# Recognition of a Bacillales cupin domain by a minibinder

The surface covered by this 66-residue minibinder consisted mostly of β-strands. Two exposed strand edges offered backbone hydrogen bonds, and beside one lay a patch of aromatic and charged side chains. The target was an (S)-ureidoglycine aminohydrolase cupin domain-containing protein from Bacillales, possibly represented by a single domain.

Target sequence: MIIMFFAKKLTAEEAQQLGVDTWEPWVGEPNKGTWHVEEQEVFYVTDGEVFITVNGEKYHITKDWIVSLAKDLVCEWDCPEFLKKNYKMNHEINLK

Starting binder: QPAVEVEELPDGGYIVRMTPEERRRPLAEFRRGARENPEEHFTQADLFRYFQQRHAGRRRHRRRQQ

Predicted complex (target, then binder):
Amino acid sequence: MIIMFFAKKLTAEEAQQLGVDTWEPWVGEPNKGTWHVEEQEVFYVTDGEVFITVNGEKYHITKDWIVSLAKDLVCEWDCPEFLKKNYKMNHEINLK
Amino acid sequence: QPAVEVEELPDGGYIVRMTPEERRRPLAEFRRGARENPEEHFTQADLFRYFQQRHAGRRRHRRRQQ
Repeated sequence: MIIMFFAKKLTAEEAQQLGVDTWEPWVGEPNKGTWHVEEQEVFYVTDGEVFITVNGEKYHITKDWIVSLAKDLVCEWDCPEFLKKNYKMNHEINLK
Repeated sequence: QPAVEVEELPDGGYIVRMTPEERRRPLAEFRRGARENPEEHFTQADLFRYFQQRHAGRRRHRRRQQ
């Protein structure tokens, strides 16, 4: 078995230690659909929200959350209002 | 035995693990769905293109070329 998705809320210390503020900023508008994650992506939410459904379970992702999606994951993406995130592609992190 | 495992972390996070087979099946279904309903299926490349189109008339677009 391999990790396909992980998500958790970070403390300020964890976010600082990972350097999430140096990652690429992105602003998402309302959008909903099925997402094929072609390359691994990790992102940290600075504002707004998104709902990500993986294997039928919906995860509510909000400010201070980090999400990692493995290459070739297929999930549902539902951004109802907006999302501000900082992201990196093909960037492995350790959440210990 | 399980094709998908969900682990709930002590601090309220989640880890989802899948077998290789469980990963491949949804990808095949995605390819069919994208053919039938292309506006409801996307990749990261599609999101990048969508974002550029929505901001094509804004000057900050030229600052975010790559």

All structures and binding outcomes here were computed, and none was tested by experiment. Each round mutated the best binder so far, called the running best, and mutations were carried forward only where stated.

## Round 1: Tyr14 to Trp, Arg23 to Lys, Arg31 to Glu, Phe42 to Trp

Tyr14 lay against target Tyr59 and Trp65, Arg23 against target Met4, and Phe42 against target Gly33, Trp35 and Trp77. Arg31 had no lasting contact. Predicted binding was essentially unchanged. Both tryptophans kept their predecessors' partners, and Lys23 added target Asp72, suggesting that similar side chains did similar work.

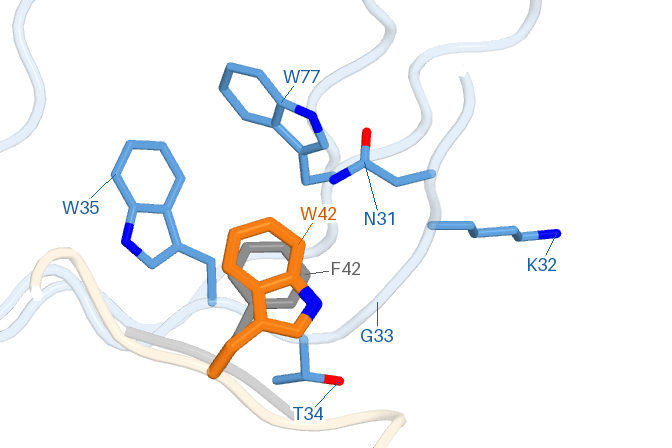
Phe42 (gray) to Trp (orange), with target Asn31, Lys32, Gly33, Thr34, Trp35 and Trp77 in blue. Dashes in these pictures mark polar contacts in a single prediction; only those that persist from model to model count as bonds in the text.

## Round 2: Tyr14 to Trp

Besides its ring contacts, Tyr14 paired with the backbone of target Ala7. Tryptophan alone made no appreciable difference to predicted binding. The larger ring reached the same residues, and the backbone bond persisted.

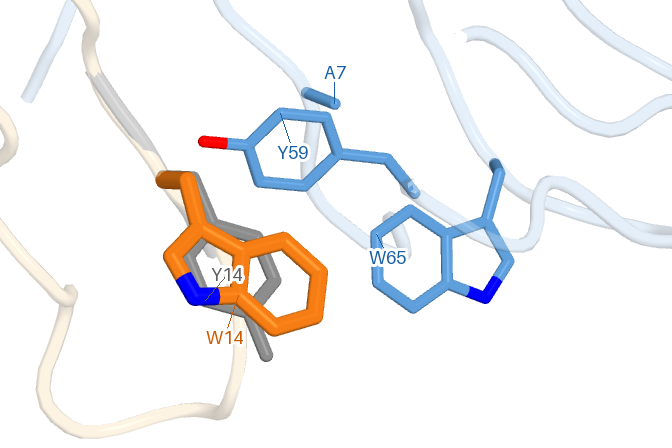
Tyr14 to Trp, with target Ala7, Tyr59 and Trp65.

## Round 3: Gln44 to Phe

Gln44 touched target Trp35, Val37 and Met89, and hydrogen-bonded to target Glu41 and the backbone of Glu38 and Glu39. Predicted binding held level. Phenylalanine gave up those bonds and rested on target Trp26 and Trp35, so aromatic packing may have offset the loss.

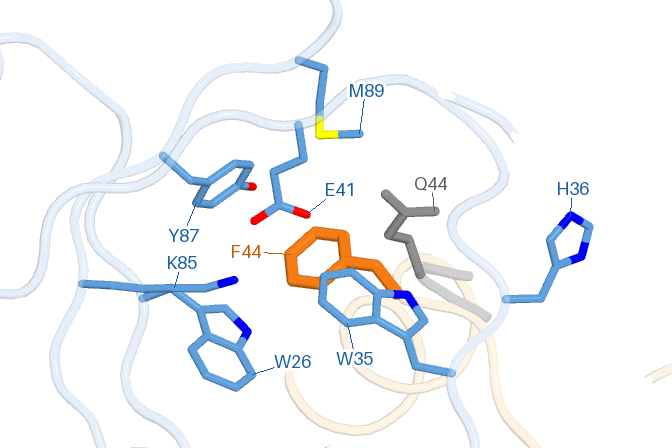
Gln44 to Phe, with target residues including Trp26, Trp35 and Glu41.

## Round 4: Leu47 to Met

Leu47 only grazed target Asn31. Methionine was predicted to improve binding and entered the running best. It reached target Trp26, Trp35 and Trp77, probably because an unbranched, flexible chain with a polarizable sulfur fits well among aromatic rings.

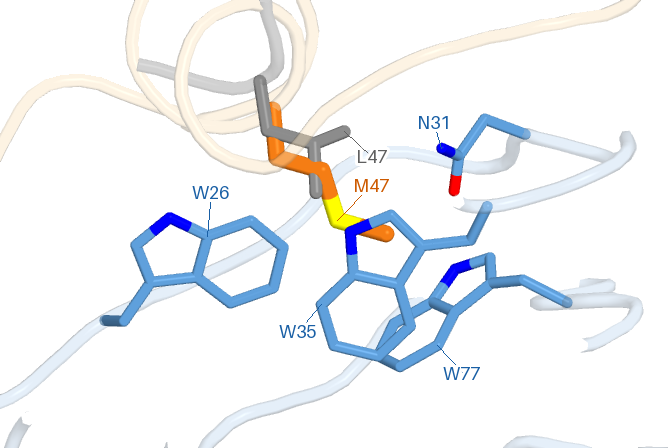
Leu47 to Met, with target Trp26, Asn31, Trp35 and Trp77.

## Round 5: Ala45 to Ser

Ala45 hydrogen-bonded through its backbone to target Glu38. The mutation was predicted to impair binding. Serine added a side-chain bond to that glutamate, but binder Met47 lost target Trp35 and Trp77, which may have outweighed the gain.

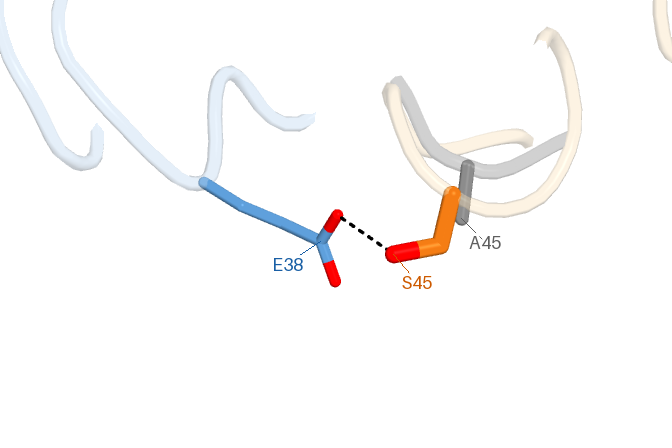
Ala45 to Ser, with target Glu38.

## Round 6: Tyr14 to Trp, Phe48 to Tyr

Tyr14 contacted target Ala7 and Tyr59, while Phe48 leaned on target Trp26 and Tyr87. Together the mutations were predicted to improve binding, and both were kept.

Trp14 added target Trp65. Tyr48 retained the ring contacts and hydrogen-bonded to target Glu41 and Lys85. A hydroxyl can both donate and accept, which suits such a charged pair. Since Trp14 alone had been neutral in an earlier background, Tyr48 was the likelier cause, though it was not tried separately.

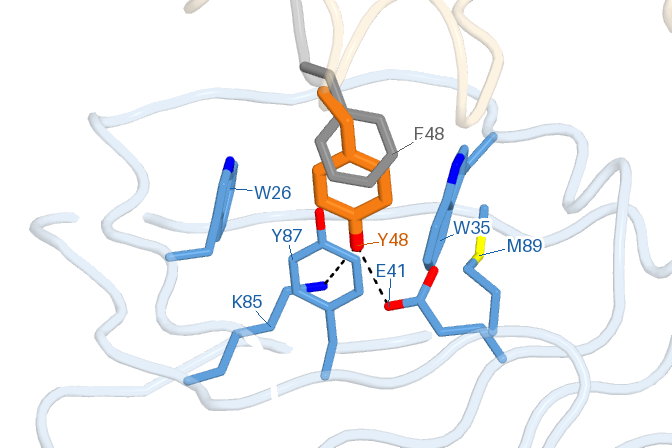
Phe48 to Tyr, with target residues including Trp26, Glu41, Lys85 and Tyr87.

## Round 7: Gln44 to Asn

Gln44 bridged target Trp35, Val37, Glu38, Glu39, Glu41 and Met89. Shortening it was predicted to impair binding. Asparagine kept several hydrogen bonds and added one to target Trp35, but lost target Met89, and the backbone at binder positions 44 and 45 released target Glu38. Given that phenylalanine had been tolerated, reach may have mattered more than the amide.

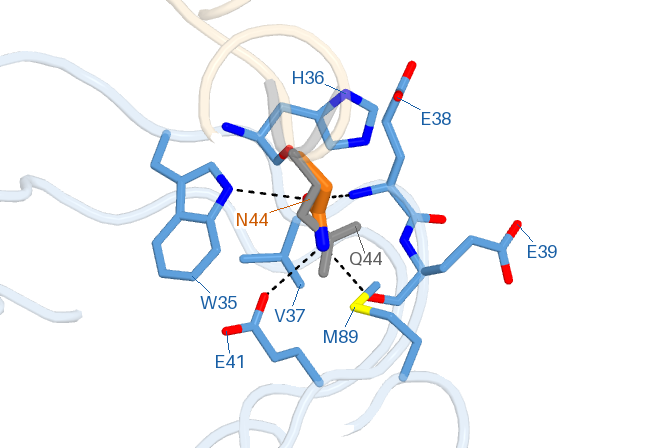
Gln44 to Asn, with target residues including Trp35, Glu38, Glu41 and Met89.

## Round 8: Ala45 to Ser

Ala45 still held target Glu38 through its backbone, now in a binder carrying Trp14 and Tyr48. Serine left predicted binding about the same. Its extra bond to the glutamate formed again, and this time binder Met47 kept its contacts, perhaps explaining the milder outcome.

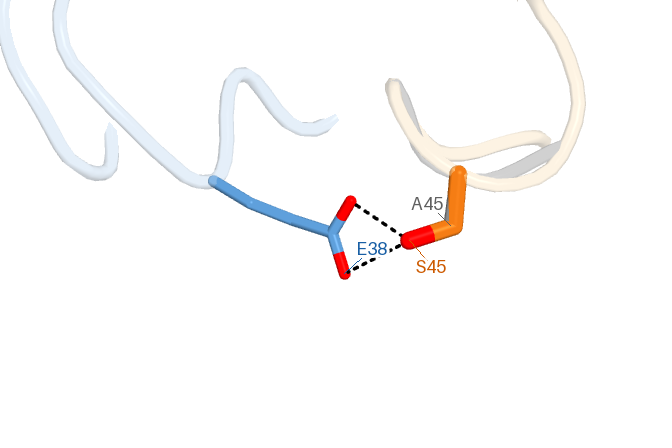
Ala45 to Ser, beside target Glu38.

## Round 9: Arg60 to Ala

Arg60 sat in the binder's tail, with no stable hold on the target. The mutation was predicted to be neutral. Alanine found no partner either, as expected away from the interface.

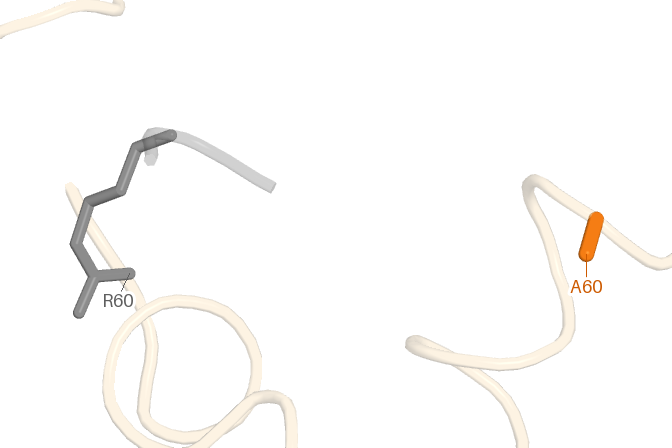
Arg60 to Ala, with the old binder laid onto the new pose and no target residue near enough to draw.

## Round 10: Asp46 to Glu

Asp46, in the second helix, made no persistent target contact. Lengthening it had little effect on predicted binding. Glutamate preserved the charge and likewise left the target unengaged.

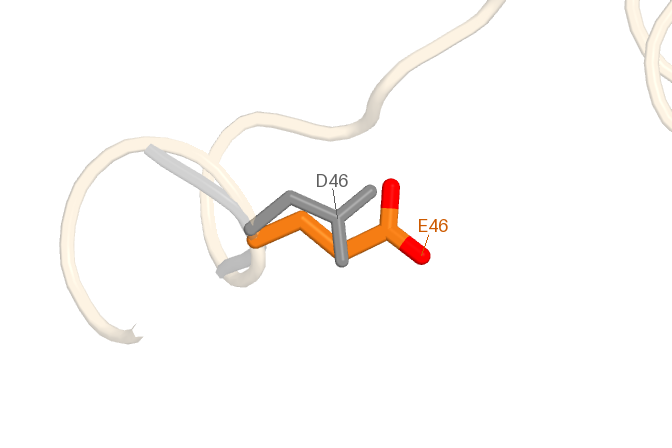
Asp46 to Glu, with no target residue near enough to draw.

## Round 11: Gly13 to Ser, Tyr48 to Phe

Gly13 skimmed target Ala7, Lys8 and Trp65, and Tyr48 bonded to target Glu41 and Lys85. This pair was predicted to impair binding. Ser13 met target Phe6 and Lys8, while Phe48 lost the hydrogen bonds and only brushed target Trp26. That fitted a role for the tyrosine hydroxyl, although Ser13 may have contributed.

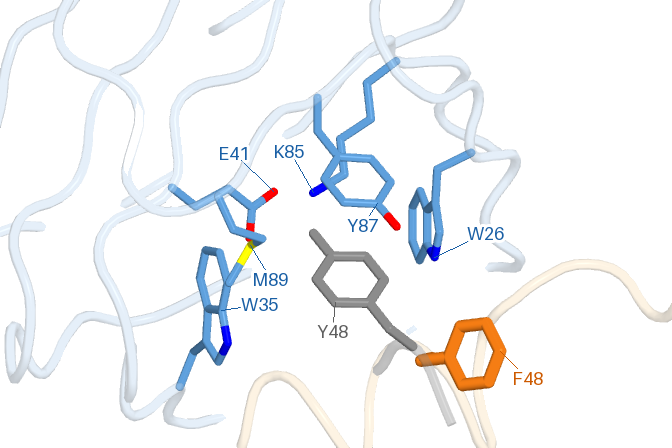
Tyr48 to Phe, with target residues including Trp26, Glu41 and Lys85.

## Round 12: Phe30 to Leu

Phe30, in the first helix, covered target Thr34, His36 and Val74. Leucine was predicted to impair binding severely. It lost target Thr34, and the backbone at binder positions 44 and 45 let go of target Glu38. The cost may have come from this wider disturbance more than from the local loss.

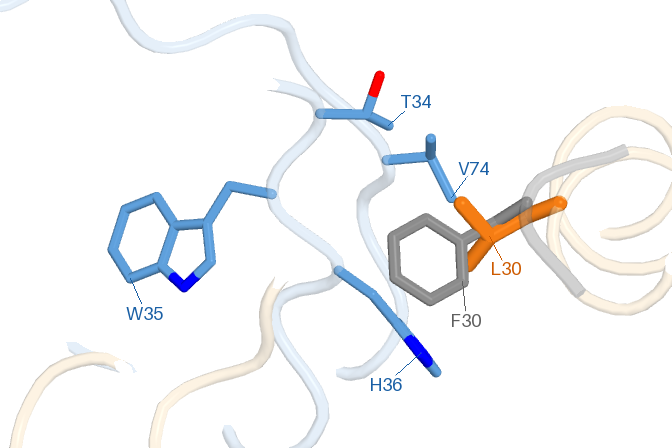
Phe30 to Leu, with target Thr34, Trp35, His36 and Val74.

## Round 13: Gly13 to Gln, Phe42 to Arg, Gln44 to Thr, Met47 to Lys

Gly13 hardly met the target, whereas Phe42, Gln44 and Met47 surrounded target Trp35. The combination was predicted to impair binding greatly. Gln13 reached target Lys8 and Leu95. Arg42 kept its backbone pairing but lost the tryptophan contacts, Thr44 lost target Glu41 and Met89, and Lys47 lost target Trp26. Placing charges in this aromatic patch was plausibly costly, but no mutation was isolated.

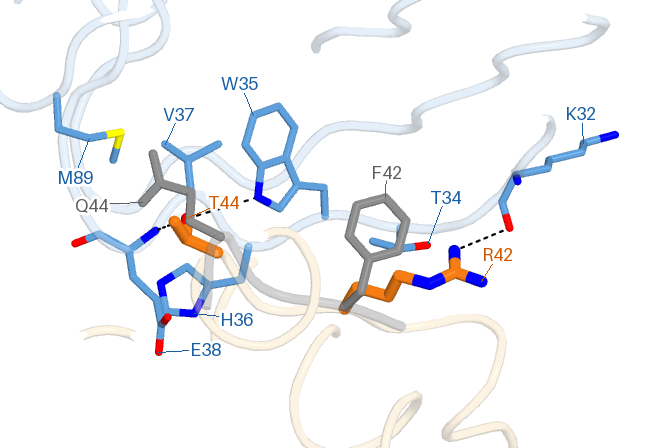
Gln44 to Thr and Phe42 to Arg, with target residues including Lys32, Trp35, His36 and Glu38.

## Round 14: Arg23 to Lys, Pro26 to Leu, Ala45 to Ser, Asp46 to Glu

Arg23 touched target Ile2 and Met4, Pro26 rested on target Val74, Ala45 bonded to target Glu38, and Asp46 had no regular partner. The set was predicted to improve binding, and all four joined the running best.

Lys23 hydrogen-bonded to the backbone of target Lys71, Ser45 added its bond to target Glu38, and Leu26 made only glancing contact. Binder Val16 and Pro20 gained target Val54 and Ile2, respectively. The binder may have settled more closely, but the credit could not be divided.

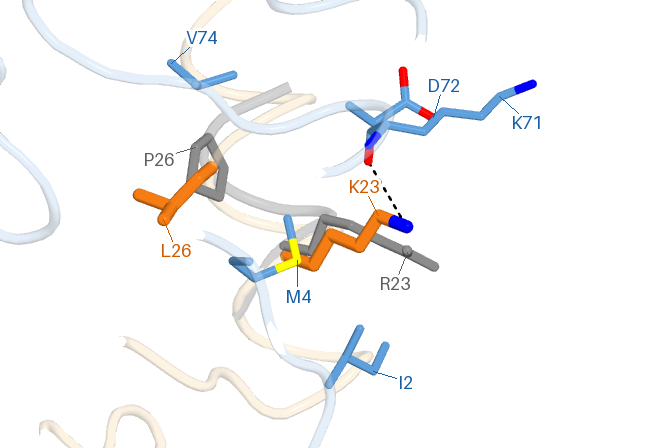
Arg23 to Lys and Pro26 to Leu, with target Ile2, Met4, Lys71, Asp72 and Val74.

## Round 15: Pro20 to Ala, Arg31 to Glu, Phe42 to Trp, Arg60 to Pro

Pro20 touched target Ile2, Phe42 spread from target Asn31 to Trp35 and Trp77, and neither arginine engaged the target. Predicted binding stayed much as it was. Ala20 nearly lost contact and Trp42 retained only backbone pairing, so the contacts did not explain the tolerance.

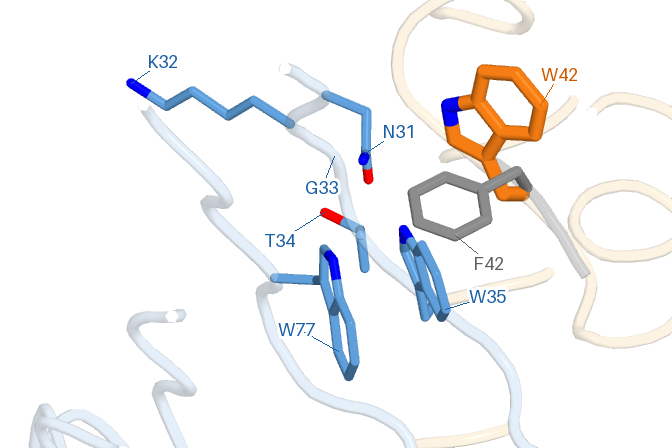
Phe42 to Trp, with target residues including Asn31, Thr34, Trp35 and Trp77.

## Round 16: Trp14 to Tyr, Ile15 to Met, Met18 to Ile, Tyr48 to Trp

Trp14, Ile15 and Met18 lined the target's first strand, while Tyr48 linked target Glu41 and Lys85. These mutations were predicted to impair binding sharply. The three strand positions kept their partners, but Trp48 lost the hydrogen bonds and scarcely reached target Tyr87. A poor fit of the bulkier ring was the likeliest cause, though unproven.

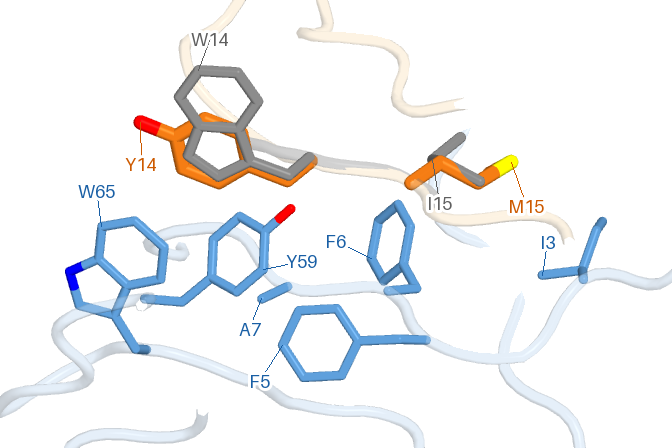
Trp14 to Tyr and Ile15 to Met, with target Ile3, Phe5, Phe6, Ala7, Tyr59 and Trp65.

## Round 17: Trp14 to Asn, Arg64 to Glu

Trp14 contacted target Ala7 and Tyr59, and Arg64 lay unengaged in the tail. No real change in binding was predicted. Asn14 kept both contacts and Glu64 gained none, suggesting that position 14 served mainly through its backbone.

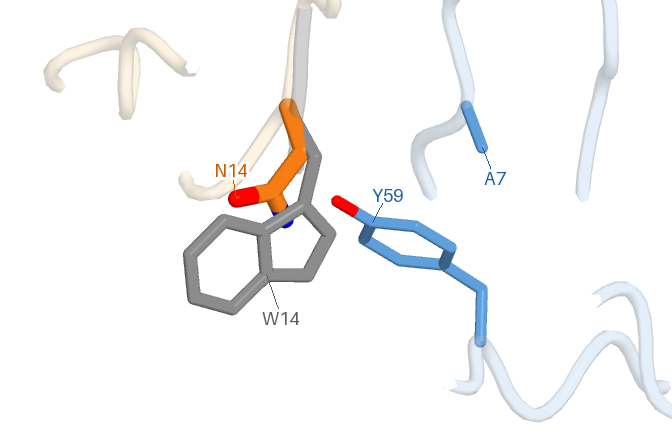
Trp14 to Asn, with target Ala7 and Tyr59.

## Round 18: Leu9 to Gln, Arg17 to His, Lys23 to Asn, Leu27 to Ala

Leu9 touched target Lys8, and Arg17 ran along target Met1, Ile2 and Ile3. Lys23 held target Met4 and Lys71, and Leu27 met target His36 and Asp72. Replacing all four was predicted to impair binding heavily. Gln9 disengaged, His17 lost target Ile2, Asn23 traded target Lys71 for Asp72, and Ala27 merely grazed target Val74. Several losses probably added up.

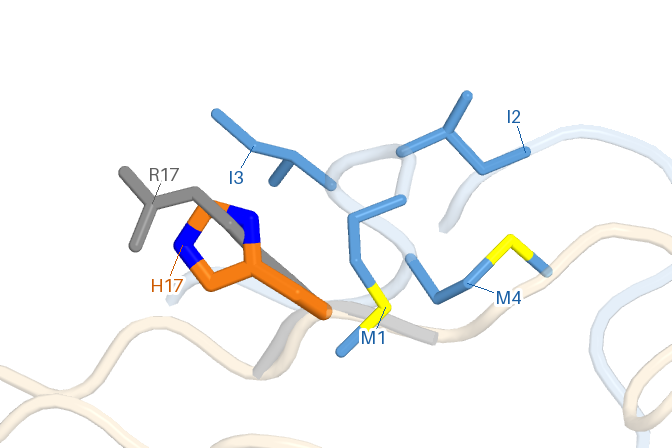
Arg17 to His, with target Met1, Ile2, Ile3 and Met4.

## Round 19: Phe30 to Thr

Phe30 now covered target Thr34, Trp35, His36 and Val74. With threonine, predicted binding was about equal. Only the contact with target Val74 survived, so the ring appeared dispensable. Unlike leucine in an earlier background, threonine spared the binder's backbone bonds to target Glu38, but the local contacts did not explain the contrast.

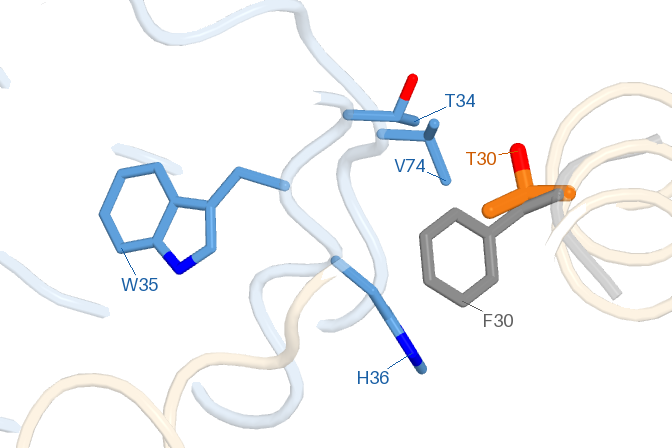
Phe30 to Thr, with target Thr34, Trp35, His36 and Val74.

## The final design and what the target favored

The best design came from round 14 and had a confidently modelled interface. Together, its mutations were predicted to improve binding greatly over the start: Tyr14 to Trp, Arg23 to Lys, Pro26 to Leu, Ala45 to Ser, Asp46 to Glu, Leu47 to Met and Phe48 to Tyr.

Final binder: QPAVEVEELPDGGWIVRMTPEEKRRLLAEFRRGARENPEEHFTQSEMYRYFQQRHAGRRRHRRRQQ

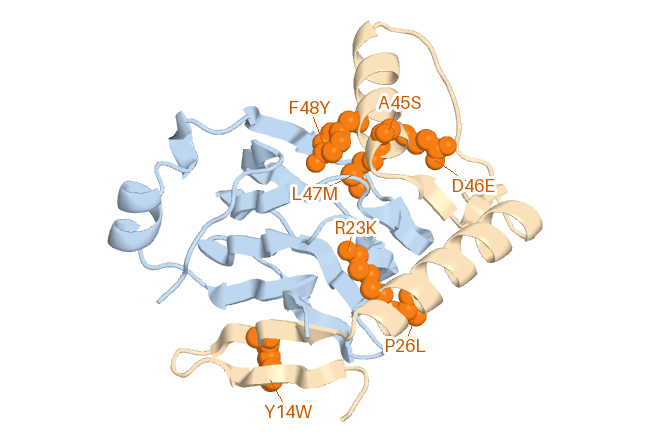
The final complex, with the target pale blue, the binder pale orange and side chains that differ from the start as orange spheres.

The predictions favored a binder that paired with both strand edges, through positions 14 to 18 and 40 to 44. The clearest side-chain preferences were a flexible Met47 among the target's tryptophans and a Tyr48 whose hydroxyl joined target Glu41 and Lys85. Position 42 accepted either phenylalanine or tryptophan, and position 44 suited the reach of glutamine or phenylalanine. Lys23, Leu26, Ser45 and Glu46 were favored only as a group, while positions 14, 31, 60 and 64 were permissive.

The predictions disfavored Asn44 and, strongly, Leu30, although Thr30 was tolerated. On the less direct evidence of combined mutations, they also argued against replacing Tyr48, placing positive charges at positions 42 and 47, or stripping the contacts of positions 9, 17, 23 and 27 together.